Our target is a tail-component family protein, bacteriophage HK97-gp10, from Eubacteriales.

Target sequence: MEILGFANMMKTMYKASKSYDEATQTFLNRVGTDFLKKVKIKTPVDTGYLKRSWNMEQGHYRVTIGTNVEYAAAVEEGHRTRSGGFVEGKHMLKTTMEETESVIEEEFDNMLKILWK

Starting minibinder: QKEQLDIRAALIKLKGGMYLILFIRLNIDSNGLRFTLDIEPVEDEEEAEEVEERYRREEEEEEEEEQ

Every structure and binding outcome here is a computational estimate, and none has been measured.

## Mutant 1

We begin with proline in place of the binder's Lys15 and Arg25, alanine in place of Leu33, and glutamate in place of Arg54. On the target, Lys15 touches Trp116, Arg25 lies near the similarly charged Arg62, and Leu33 nestles among Trp54, Thr67, Ala72, Ala73, Glu76 and Leu93. Arg54 has no lasting partner.

The modelled interaction gets far weaker, and the binder cannot be placed reliably. Alanine probably leaves a pocket empty, and proline may disrupt the second strand, but we cannot separate these effects. The starting design remains our reference, the best so far.

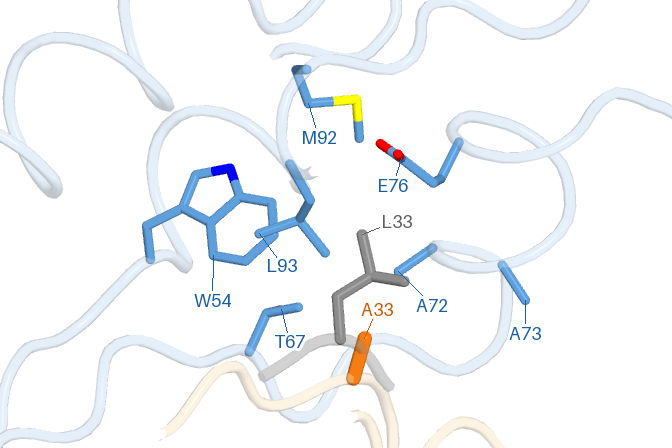
Alanine in place of binder Leu33 near target Trp54, Ala72 and Leu93, with the old side chain gray, the new one orange and target residues blue. The close-ups each come from a single predicted structure, whose polar contacts are dashed; some don't hold up in repeat predictions, and the text doesn't count them.

## Mutant 2

Next come methionine in place of Leu26, tyrosine in place of Leu37, and lysine in place of both Pro41 and Glu47. Leu26 rests on the target's Leu93 and Met97, Leu37 on its Phe27, Leu28, Val31, Val63 and Ile104, and Pro41 on its Tyr20. Glu47 makes no stable contact.

This combination is expected to reduce affinity. The binder shifts, Met26 trades Met97 for Lys94, Lys41 only grazes Tyr61, and Tyr37 gains Thr100 but loses Phe27 and Leu28. The ring may fit leucine's hydrophobic pocket poorly, though it is not tested alone.

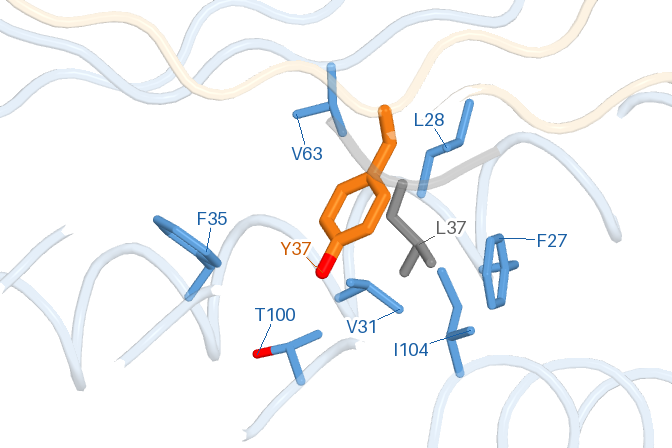
Tyrosine in place of binder Leu37, with target Phe27, Leu28, Val31 and Thr100.

## Mutant 3

Now take serine in place of Arg34, which lies against the target's Thr64 and hydrogen-bonds to its Asn68.

Predicted affinity is essentially unchanged. Serine merely brushes the target's strand, so the arginine's contacts appear dispensable. We keep the reference.

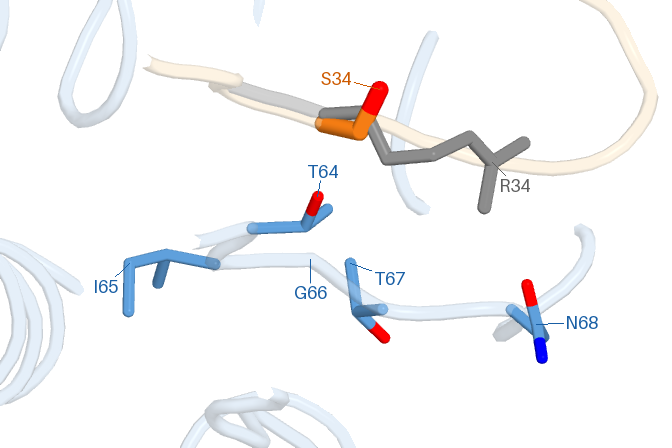
Serine in place of binder Arg34, beside target Thr64 and Asn68.

## Mutant 4

Here we have arginine in place of Leu26, the neighbor of the target's Leu93 and Met97.

The modelled interaction stays about as strong. Arginine's long stem preserves those contacts and adds Lys94, while its tip forms salt bridges with Glu76 and Glu77. The cost of taking charged groups out of water may offset the gain. The mutation is not retained at this point.

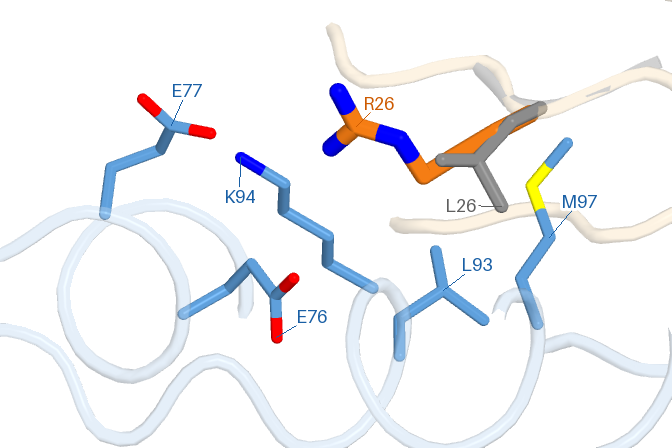
Arginine in place of binder Leu26, with target Glu76, Glu77, Leu93 and Met97.

## Mutant 5

Consider leucine in place of Pro41, which touches the target's Tyr20.

We see little change in predicted affinity. Leucine meets the same tyrosine, apparently exchanging one modest hydrophobic contact for another, and the reference stands.

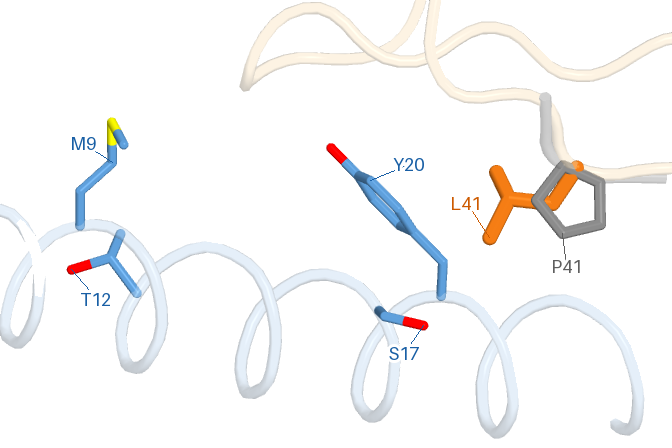
Leucine in place of binder Pro41, near target Tyr20.

## Mutant 6

This mutant has lysine in place of Gln4, methionine in place of both Ala10 and Leu33, and arginine in place of Leu26. Gln4 hydrogen-bonds to the target's Glu77, while Ala10 has no regular partner. Leu26 touches the target's Leu93 and Met97, and Leu33 occupies the pocket by its Trp54.

Together, these are expected to enhance affinity, and they give us a new reference. Lys4 forms a salt bridge with Glu77, Arg26 with Glu76 and Glu77, and Met10 reaches Ile104. Met33 keeps most of the pocket contacts and the backbone hydrogen bond to Thr67. Complementary charge and added hydrophobic contact plausibly help, but no single mutation earns the credit, and Arg26 alone made little difference.

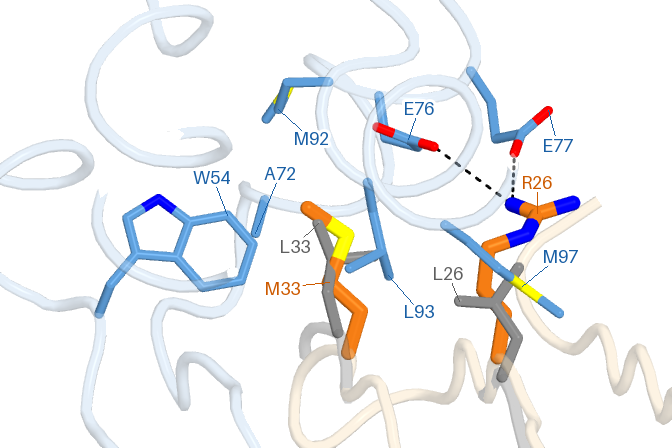
Methionine in place of binder Leu33 and arginine in place of Leu26, with target Trp54, Glu76, Glu77 and Leu93.

## Mutant 7

We turn to tyrosine in place of Ile39, which contacts the target's Phe27, Leu28 and Phe108 and pairs its backbone with Tyr61.

The modelled interaction gets weaker, so we keep isoleucine. Tyrosine preserves the backbone pairing and hydrogen-bonds to Asp21, but leaves both phenylalanines behind. A polar bond seems poor compensation for that hydrophobic burial.

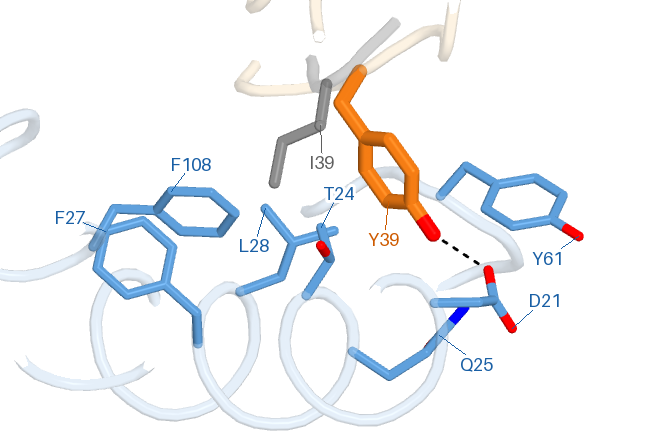
Tyrosine in place of binder Ile39, with target Asp21, Phe27 and Phe108.

## Mutant 8

What about leucine in place of Ile24, which lies against the target's Met97 and Glu101?

This mutation is expected to enhance affinity, and it joins the reference. Leucine keeps only the Glu101 contact, so the contacts do not explain the gain.

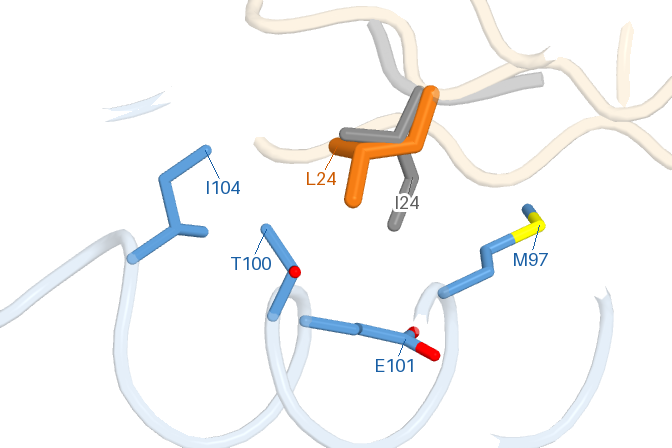
Leucine in place of binder Ile24, near target Met97 and Glu101.

## Mutant 9

Now we have valine in place of both Ile12 and Ile28, proline in place of Lys15, and glycine in place of Phe35. On the target, Ile12 touches Phe108, Ile28 touches Glu77, and Lys15 touches Trp116. The binder's Phe35 meets Met97 and the target's own Phe35.

Predicted affinity falls sharply, and the mutant is dropped. Val12 still reaches Phe108, Val28 moves to Ala73, and Pro15 touches Tyr14 and Trp116. Gly35 keeps only its backbone bond to Ile65. Losing the ring is a likely cause, since glycine both leaves a cavity and loosens a strand, though the other mutations may contribute.

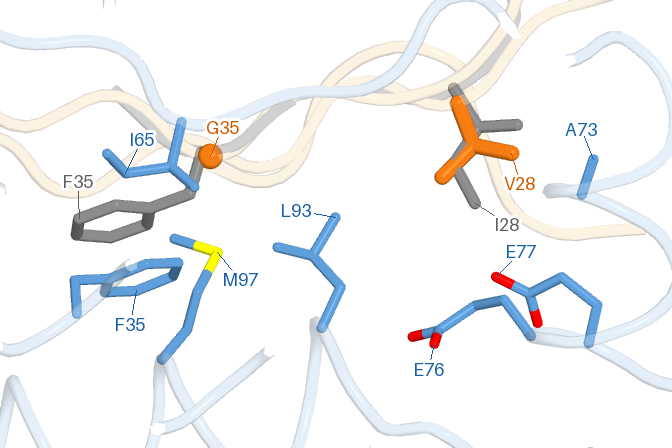
Glycine in place of binder Phe35 and valine in place of Ile28, with target Phe35, Ile65, Ala73 and Met97.

## Mutant 10

Here are leucine in place of Arg8, histidine in place of Lys15, phenylalanine in place of Leu20, and asparagine in place of Arg25. Arg8 touches the target's Met97 and forms a salt bridge with its Glu101. Lys15 meets the target's Trp116, Leu20 its Tyr20 and Phe108, and Arg25 sits near its Arg62.

The modelled interaction gets much weaker, leaving the reference unchanged. His15 hydrogen-bonds to Trp116, both it and Phe20 gain Leu112, and Asn25 skims Met97. However, Leu8 cannot form the salt bridge, and the binder's Met10 and Ile12 lose Ile104 and Phe108. A displaced first strand may outweigh the additions.

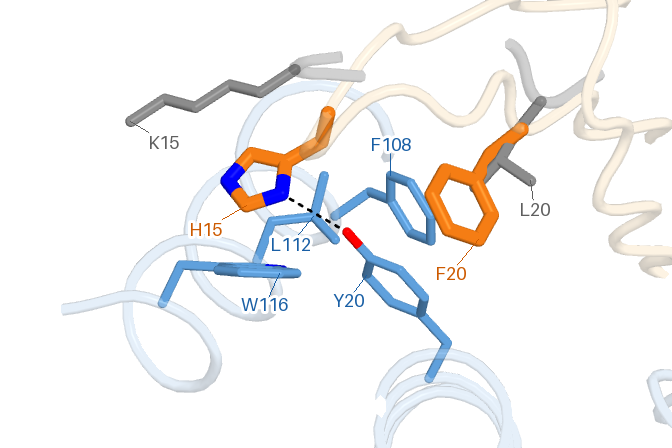
Phenylalanine in place of binder Leu20 and histidine in place of Lys15, with target Tyr20, Phe108, Leu112 and Trp116.

## Mutant 11

This time we have lysine in place of Leu20, threonine in place of Leu24, leucine in place of Phe35, and phenylalanine in place of Leu37. In that order, the old residues touch the target's Tyr20 and Phe108; its Glu101; its Phe35 and Met97; and its Leu28, Val31, Val63 and Ile104.

The set is expected to reduce affinity and is not kept. Thr24 hydrogen-bonds to Glu101 and Leu35 holds its predecessor's contacts, but Lys20 leaves the aromatic patch and Phe37 loses Leu28 and Ile104. Poorer hydrophobic fit at either site could be responsible.

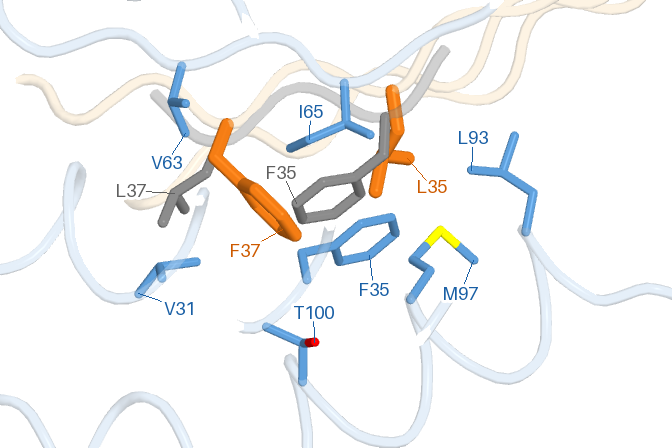
Phenylalanine in place of binder Leu37 and leucine in place of Phe35, with target Val31, Phe35, Val63 and Met97.

## Mutant 12

Next is isoleucine in place of Glu40, a third-strand residue with no persistent target contact.

The modelled interaction gets stronger, and this becomes the reference. Isoleucine has no lasting partner either, so contacts offer no explanation. Its preference for strands might stabilize the binder, but that is conjecture.

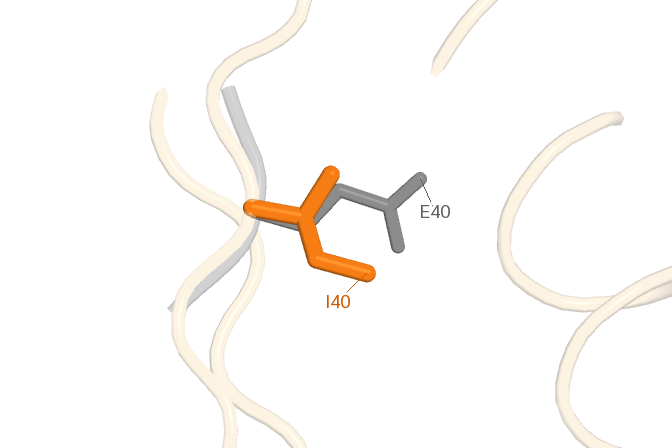
Isoleucine in place of binder Glu40, with no target residue close enough to draw.

## Mutant 13

We move to lysine in place of Glu43, a loop residue without a stable target partner.

Predicted affinity holds level. Lysine also stays clear of the target, which probably makes the charge reversal unimportant. We retain glutamate.

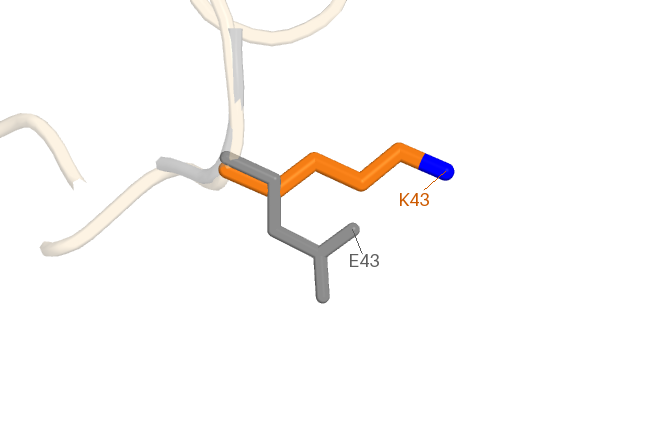
Lysine in place of binder Glu43, with no target residue near enough to show.

## Mutant 14

Take glutamine in place of Arg8, tyrosine in place of Leu24, lysine in place of Arg34, and arginine in place of Leu37. Arg8 and Leu24 both meet the target's Glu101, Arg34 hydrogen-bonds to its Asn68, and Leu37 sits among its Leu28, Val31 and Ile104.

These mutations are expected to reduce affinity greatly, and no dependable binding arrangement emerges. We might suspect the charge introduced into Leu37's hydrophobic site, or the removal of Arg8's salt bridge, but neither is isolated. The reference stays.

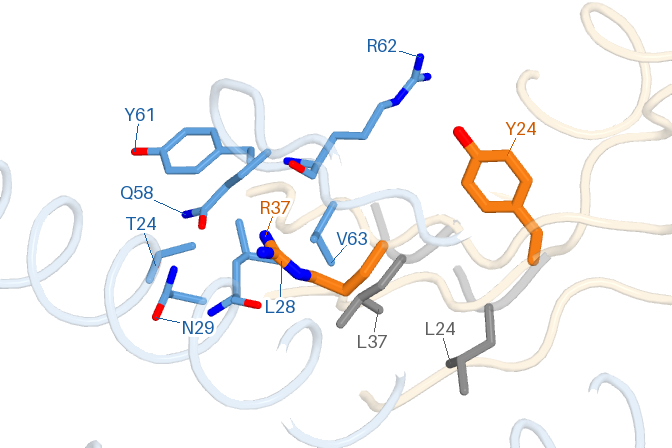
Arginine in place of binder Leu37 and tyrosine in place of Leu24, laid onto the earlier design's pose, with target Thr24, Leu28 and Val63.

## Mutant 15

Now consider phenylalanine in place of Pro41, which has no consistent target contact in this reference.

The modelled interaction gets weaker, and proline remains. The ring reaches the target's Tyr20, Thr24 and Tyr61, so added contacts do not account for the loss. Since leucine was tolerated earlier, the bulkier ring may be awkward here.

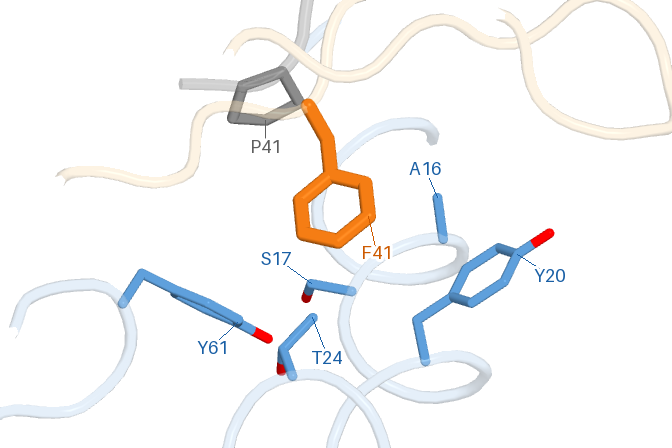
Phenylalanine in place of binder Pro41, with target Tyr20, Thr24 and Tyr61.

## Mutant 16

Here is histidine in place of Lys4, which forms a salt bridge with the target's Glu77.

Predicted affinity is about the same, and we keep lysine. Histidine finds no lasting partner, and the binder's Arg26 loses its bridge to Glu76, suggesting that neither pairing is essential.

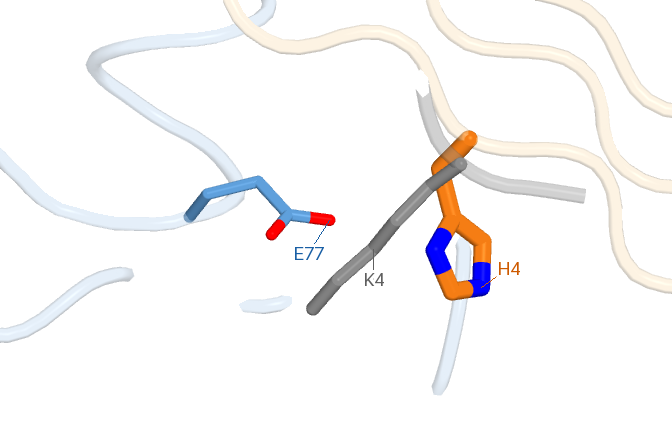
Histidine in place of binder Lys4, near target Glu77.

## What the target wants

The best design overall is mutant 12, with a confidently modelled interface and far stronger predicted binding than the start. It carries Lys4, Met10, Leu24, Arg26, Met33 and Ile40.

Final sequence: QKEKLDIRAMLIKLKGGMYLILFLRRNIDSNGMRFTLDIIPVEDEEEAEEVEERYRREEEEEEEEEQ

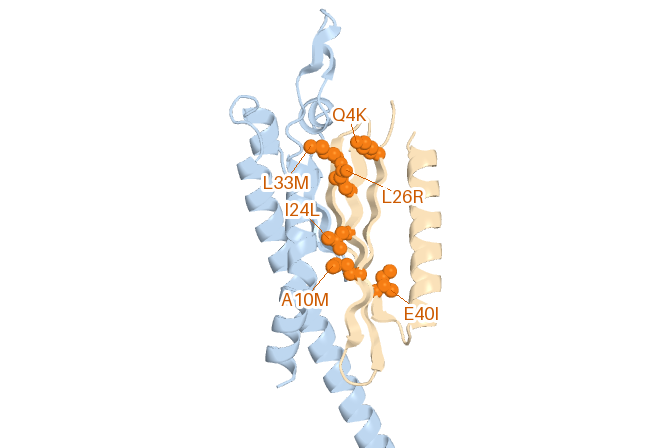
The final complex, with the target pale blue, the binder pale orange and side chains that differ from the start as orange spheres.

The predictions favor a binder whose third strand pairs its backbone with the target's Tyr61, Val63, Ile65 and Thr67 while presenting hydrophobic side chains. On the binder, that means methionine or leucine at 33, phenylalanine at 35, leucine at 37 and isoleucine at 39. Met10, Ile12, Leu20 and Leu22 extend this surface over the target's Ile104 and Phe108. Leucine at 24 and isoleucine at 40 are each favored, for reasons the contacts leave open.

Around this core, the binder's Arg8 complements the target's Glu101, and Arg26 its Glu76 and Glu77, although extra salt bridges alone do not ensure stronger predicted binding. Binder positions 4, 34 and 43 tolerate the substitutions tried.

The predictions argue most directly against tyrosine at binder position 39 and phenylalanine at 41. With less certainty, because these changes came in groups, they also discourage shrinking 33 or 35, putting a ring or a charge at 37, and replacing Arg8.